# A nanobody against a Hyphomicrobiales DNA-binding protein

The starting design is a 125-residue nanobody that sits against helices and an extended loop of its target, a DNA-binding protein from Hyphomicrobiales. All structures and binding changes here come from computation, not experiment.

Target sequence: MSETQKLLREIEEFVRVSPMSETTFGRKAVNDGKLVPRLRAGGSVTLEKAADIRRFIAANAATVAGHSPAVSANRDAEITGGAA

Starting nanobody: QVQLVESGGGSVQAGGSLRLSCAASGSISDVRIYGWFRQAPGKEREGVAALHVILSITYYANSVKGRFTVSLDNAKNTVYLQMNSLKPEDTALYYCAATSRPRTLRRFFDEAEYWGQGTQVTVSA

Computed backbone of the complex, before any changes:
Amino acid sequence: MSETQKLLREIEEFVRVSPMSETTFGRKAVNDGKLVPRLRAGGSVTLEKAADIRRFIAANAATVAGHSPAVSANRDAEITGGAA
Amino acid sequence: QVQLVESGGGSVQAGGSLRLSCAASGSISDVRIYGWFRQAPGKEREGVAALHVILSITYYANSVKGRFTVSLDNAKNTVYLQMNSLKPEDTALYYCAATSRPRTLRRFFDEAEYWGQGTQVTVSA
């Protein structure tokens, strides 16, 4: 799986558990409401934009956690046994 | 259909460590969240830790934060719960659980799809 395909999968999963649309995600994360369709069509992003997208997901990890103030969700899961 | 089999439970003195394993098999390519629950005698089952496979996000209950670590080995399809600095109040039956649905971690703790049989952890003073 390419780095762009991994990033798209992350975006799609985040949006599926979020009240945020794909258009809103793109606009808020990188000021580009057409981000997601462009990635599906085979487009790419710079490393800087990919980092911005992942930072946006991390900053909004509470959306993935749901309404649970007990522990903030963090993008630090230890997952091994695949491509490094 | 996902099958989950826990192992690694046992008895340990307070301050000790244990690592639980949860071997996953079946239709696991679609699993989005793995998690651990526990139930002490006379208490309600509670969520302990969870890991979102795609987003690489973890969640821990306040009572175990800093002491327990959830992790996943994709090559072995095995989820781990490393439990350090164990206390008598950690004594419980520990369950592995999973979902293939796109859920928040909170919703996962309410509506987990697949469950293991449980493995007993006993921490003596």

Residues are numbered sequentially along each chain, not by an antibody scheme. The nanobody's CDR1 and CDR2 meet the target's helix around E13, while CDR3 lies against target V64 and A65. CDR2 and the framework also form backbone hydrogen bonds with the target's loop from N74 to G81. Every mutation is in the nanobody, and each mutant is built from and compared with the incumbent, the best design so far.

## CDR1 and the end of CDR2

For R32Y with Y59F, the predicted change in binding is a large decrease. In the incumbent, R32 in CDR1 forms a salt bridge with target E13, despite the nearby positive charge of target R16, and Y59 in CDR2 rests on target V71. The mutant cannot be placed reliably. Losing the salt bridge is a plausible cause, but Y59 loses its hydroxyl at the same time.

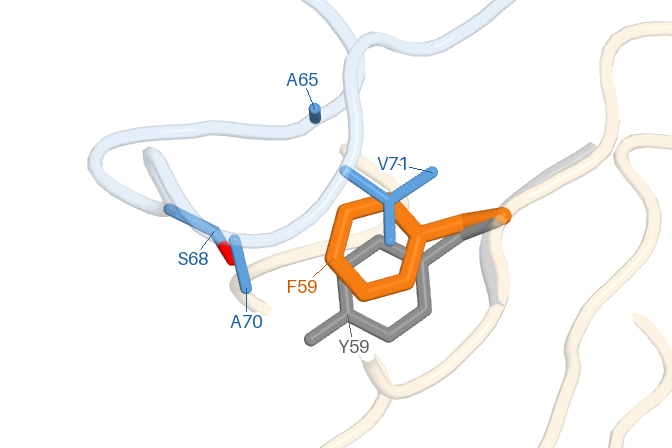
Y59F laid onto the incumbent's pose near target A65, S68, A70 and V71, with the old side chain gray, the new one orange and target residues blue. Only one of the repeated predictions is pictured each time, with dashes for its possible hydrogen bonds; the discussion ignores those that don't recur across predictions.

Consider I28T with Y59M. Predicted affinity rises, and this mutant becomes the incumbent. Position 28 in CDR1 has no consistent target contact either way. M59 meets target A65 where tyrosine met V71, and binder H52 gains contact with target V64. A flexible, nonpolar methionine may suit this small hydrophobic patch, though neither mutation is tested alone.

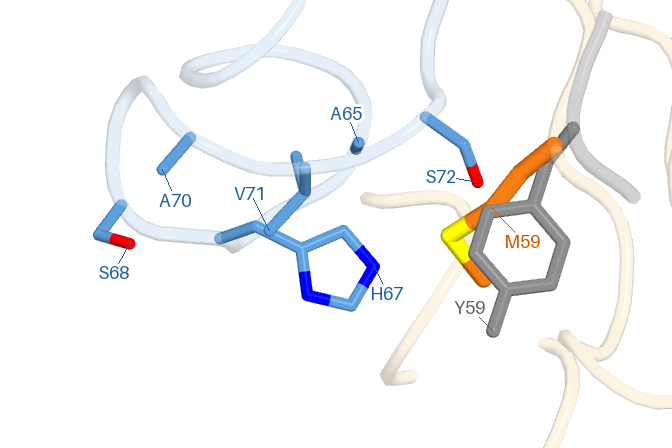
Y59M with target A65, H67, S68, A70, V71 and S72.

## CDR2 along the target's loop

The S56P mutant is predicted to bind less strongly than the incumbent. S56 makes backbone hydrogen bonds with target D76 and A77, whereas proline only grazes T80 and G81 in a shifted pose. Binder L51 also leaves target A77 and I79, and binder L55 loses its hydrogen bond to target R75. Proline has no amide hydrogen and restricts the backbone, which probably spoils the pairing.

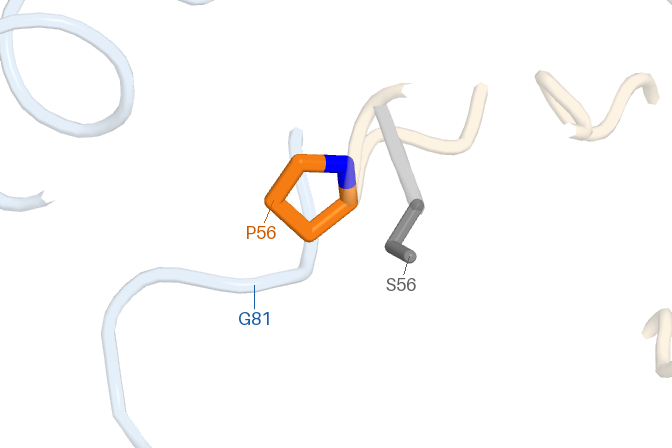
S56P near target G81, with the old binder laid onto the new pose.

For S56G, the computed change in binding is essentially nil, and the incumbent stays. Glycine keeps the backbone bonds to target D76 and A77. Together with the proline result, this suggests that the backbone matters here and the serine side chain contributes little.

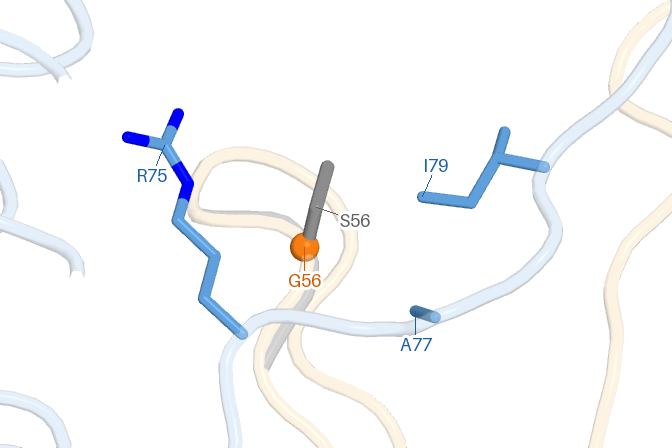
S56G with target R75, A77 and I79.

## The edge of the interface

Take S29M with R103S. Relative to the incumbent, predicted affinity is lowered. Position 29 in CDR1 only brushes target R9, and position 103 in CDR3 only brushes target V17, both before and after. The losses appear elsewhere: binder R32 no longer packs against target E13, H52 leaves target V64, and S56 loses its bond to target D76. The mutated residues' own contacts do not explain this.

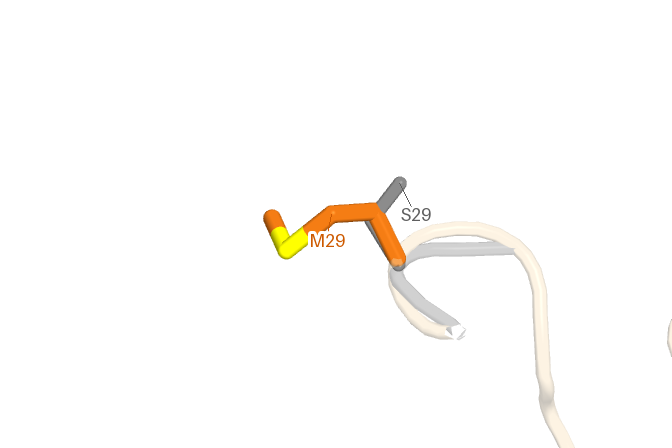
S29M with the old binder laid onto the new pose and no target residue close enough to draw.

The S29D mutant is expected to bind about as strongly as the incumbent, which is retained. A negative charge might seem useful near target R9, but aspartate, like serine, makes only glancing contact and forms no salt bridge.

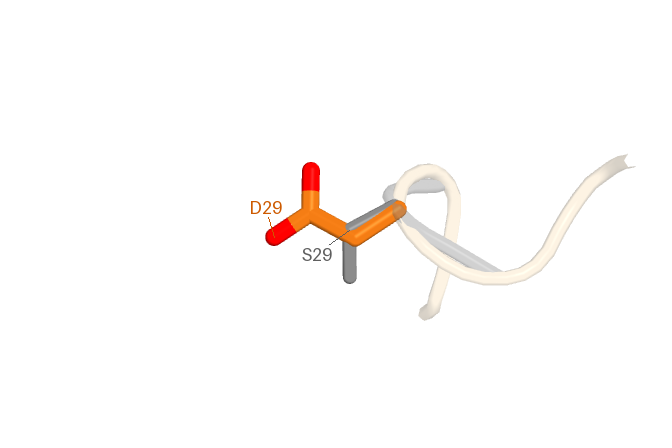
S29D, with no target residue close enough to draw.

## CDR3 and the helical surface

For L105G, the predicted change is a steep fall in binding. L105 in CDR3 makes a backbone hydrogen bond with target V64 and lies against A65. With glycine, no dependable pose emerges. Glycine could in principle make the same bond, so the likely costs are lost nonpolar contact and a floppier loop.

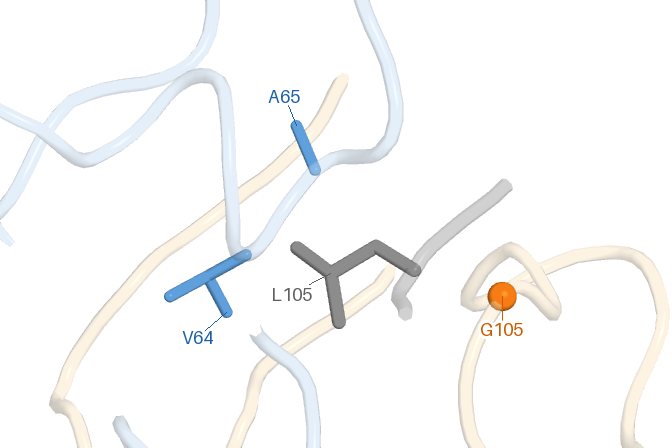
L105G laid onto the incumbent's pose beside target V64 and A65.

Consider R106Y, also in CDR3. Modelled affinity falls below the incumbent's. Tyrosine keeps arginine's backbone hydrogen bond with target A65 and adds contact with S68. These contacts leave the decline unexplained, and they show that an extra contact need not improve a design.

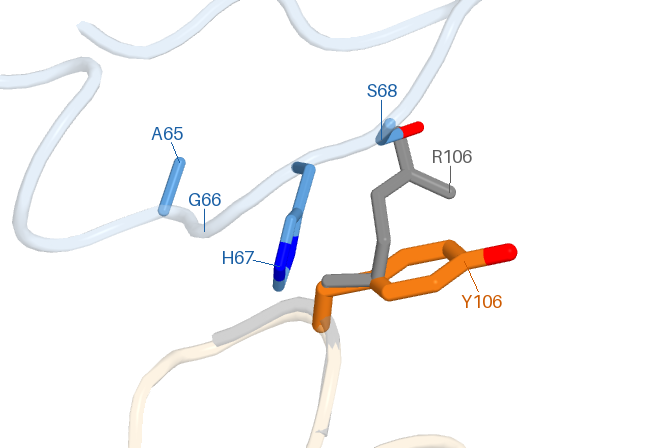
R106Y with target A65, G66, H67 and S68.

The mutant carrying I54G and P102S is predicted to bind far less strongly. I54 in CDR2 lies across target R9, E10 and E13, and P102 in CDR3 rests against target R16. The mutant has no reliable placement. Even charged residues offer carbon stems for nonpolar packing, and both mutations may sacrifice such packing while loosening their loops. Their shares cannot be separated.

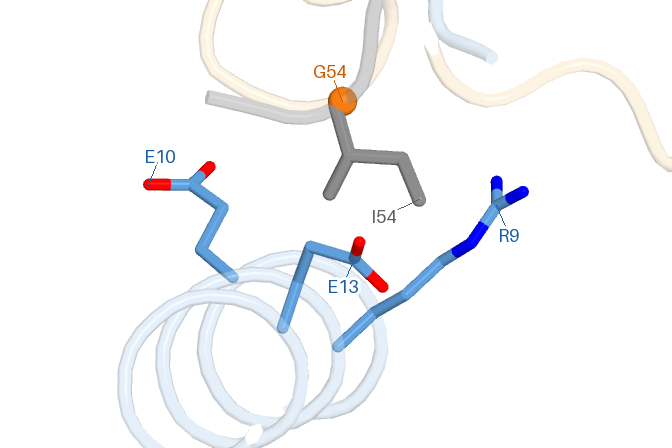
I54G laid onto the incumbent's pose beside target R9, E10 and E13.

For T104S with L105I, the computed change in binding is a large decrease. T104 contacts target V64 and G66, but serine only skims V17 and V64. I105 loses leucine's backbone bond to target V64 and most of its contact with A65. Binder H52, L55 and I57 all leave target V64, and binder R32 comes near the like charge of target R9. The cluster around V64 appears to come apart.

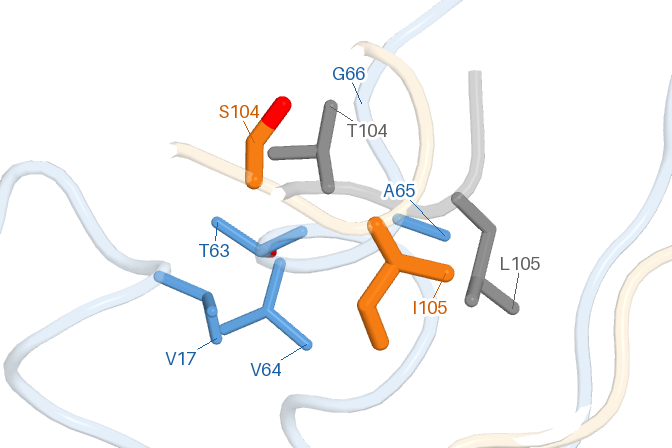
T104S and L105I with target V17, T63, V64, A65 and G66.

Now take T104S alone. Predicted affinity is lowered, though less severely. Serine gives up target V64 and G66 and just brushes V17, while binder H52 and L55 also lose V64. Binder P102 trades its packing against target R16 for a hydrogen bond through its backbone. Threonine's methyl group probably helps organize the patch, and the comparison suggests that L105I adds to the double mutant's loss.

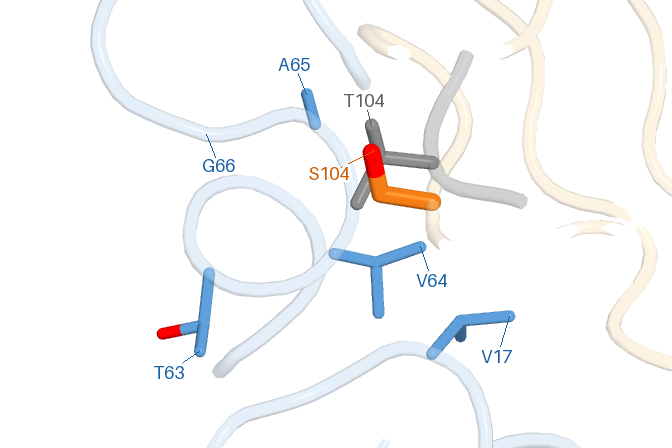
T104S with target V17, T63, V64, A65 and G66.

## Where CDR2 and CDR3 meet the target

The T58H and L105I mutant is predicted to bind much more weakly than the incumbent. H58 in CDR2 keeps threonine's hydrogen bonds with target N74 and D76 but leans on D76 instead of A77. This time I105 keeps the bond to target V64 and the contact with A65. Binder R106 and F109 gain contacts with target S68 and V71, respectively, but L51 leaves target A77 and I79, and S56 loses its bond to A77. The larger histidine may disturb the loop pairing, although L105I could share the blame.

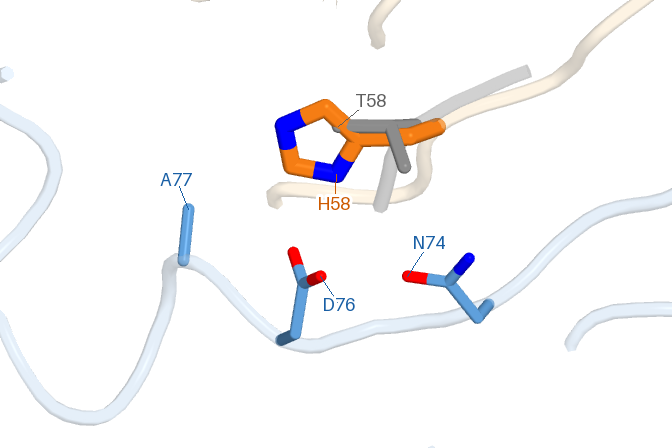
T58H with target N74, D76 and A77.

For H52N in CDR2, the predicted change in binding is an increase, making this the incumbent. Histidine hydrogen-bonds to target E13 and presses against E13 and V64, whereas asparagine keeps only the hydrogen bond. A smaller donor may fit more comfortably, but the contacts alone do not account for the gain.

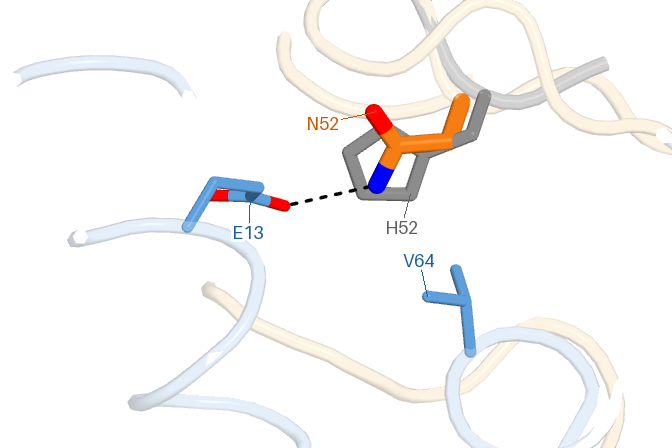
H52N with target E13 and V64.

Consider I57S with L105M. Expected affinity drops far below the incumbent's. Binder I57 in CDR2 covers target A61 and V64, next to where L105 meets V64 and A65. The mutant yields no trustworthy pose. Serine is probably too small and polar for this patch, but methionine's part is unknown.

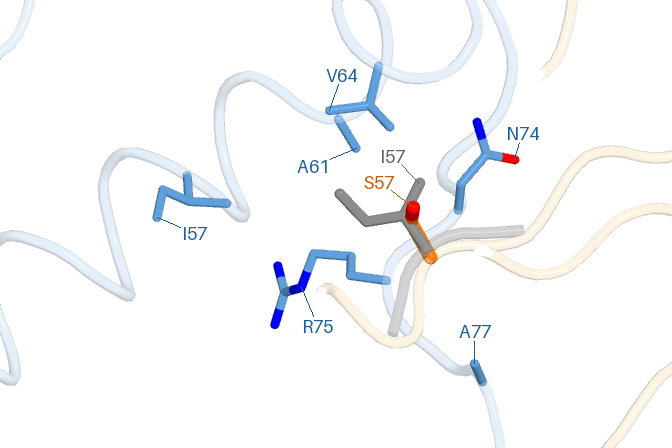
Binder I57S laid onto the incumbent's pose near target I57, A61, V64, N74, R75 and A77.

The mutant with L51Y and I54N, both in CDR2, is predicted to bind far less strongly. L51 normally sits against target A77 and I79, and I54 against target R9, E10 and E13. No convincing pose is found. Tyrosine may crowd the loop, and asparagine, like glycine earlier, may offer the helix too little nonpolar surface. Neither effect is isolated.

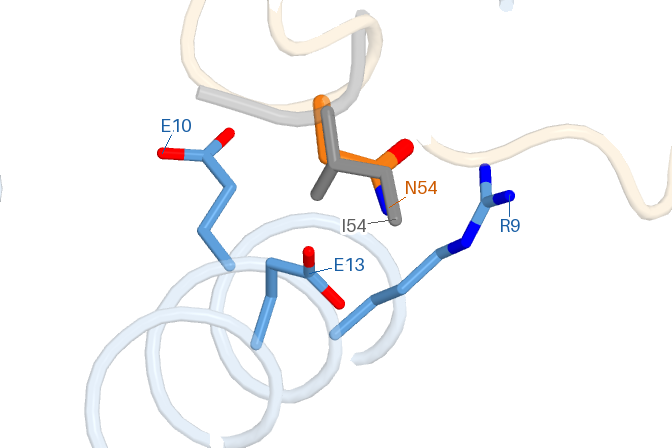
I54N laid onto the incumbent's pose beside target R9, E10 and E13.

For I57Y with L105P, the computed change in binding is a large decrease. The mutations replace the residues covering target A61, V64 and A65, and the mutant cannot be positioned with confidence. Tyrosine may be too bulky, while proline cannot donate a backbone hydrogen bond. Either could disrupt the patch.

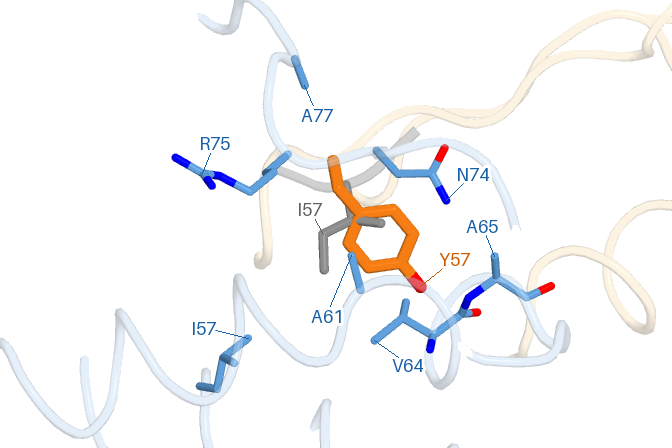
Binder I57Y laid onto the incumbent's pose near target I57, A61, V64, A65, N74, R75 and A77.

## The interface as a whole

The best design carries I28T, H52N and Y59M. It is predicted to bind far better than the starting nanobody, with moderate confidence in the modelled interface.

Final nanobody: QVQLVESGGGSVQAGGSLRLSCAASGSTSDVRIYGWFRQAPGKEREGVAALNVILSITMYANSVKGRFTVSLDNAKNTVYLQMNSLKPEDTALYYCAATSRPRTLRRFFDEAEYWGQGTQVTVSA

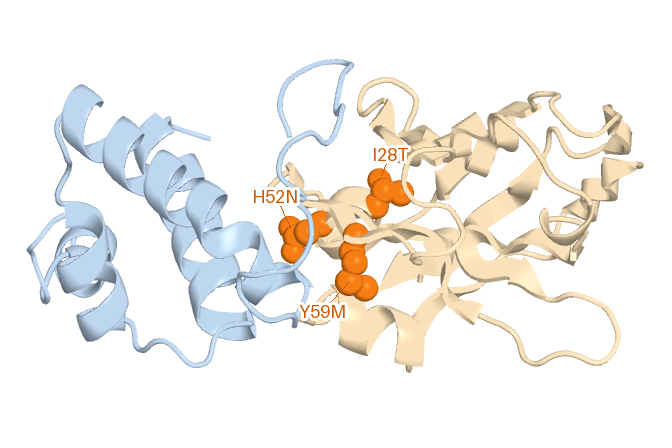
The final complex, with the target pale blue, the nanobody pale orange and side chains that differ from the start shown as orange spheres.

On the target's A61, V64 and A65 patch, the predictions favor close nonpolar contact from binder L55, I57, M59, T104 and L105, supported by backbone bonds from positions 105 and 106. Threonine is preferred to serine at 104 and arginine to tyrosine at 106. Every mutant that replaces L105 fares far worse, although only glycine is tested alone.

Around target E13, they favor a compact hydrogen-bond donor at binder position 52. They also support keeping the R32 salt bridge and the nonpolar I54 and P102, though that evidence comes from paired mutations.

Along the target's loop, the favored designs keep L51 against target A77 and I79, with backbone pairing through binder T58 and the framework's L72, N74 and A75. Position 56 accepts serine or glycine, and its backbone bonds are absent from the final model. The predictions argue against proline there and, less directly, against bulky rings at binder positions 51, 57 and 58.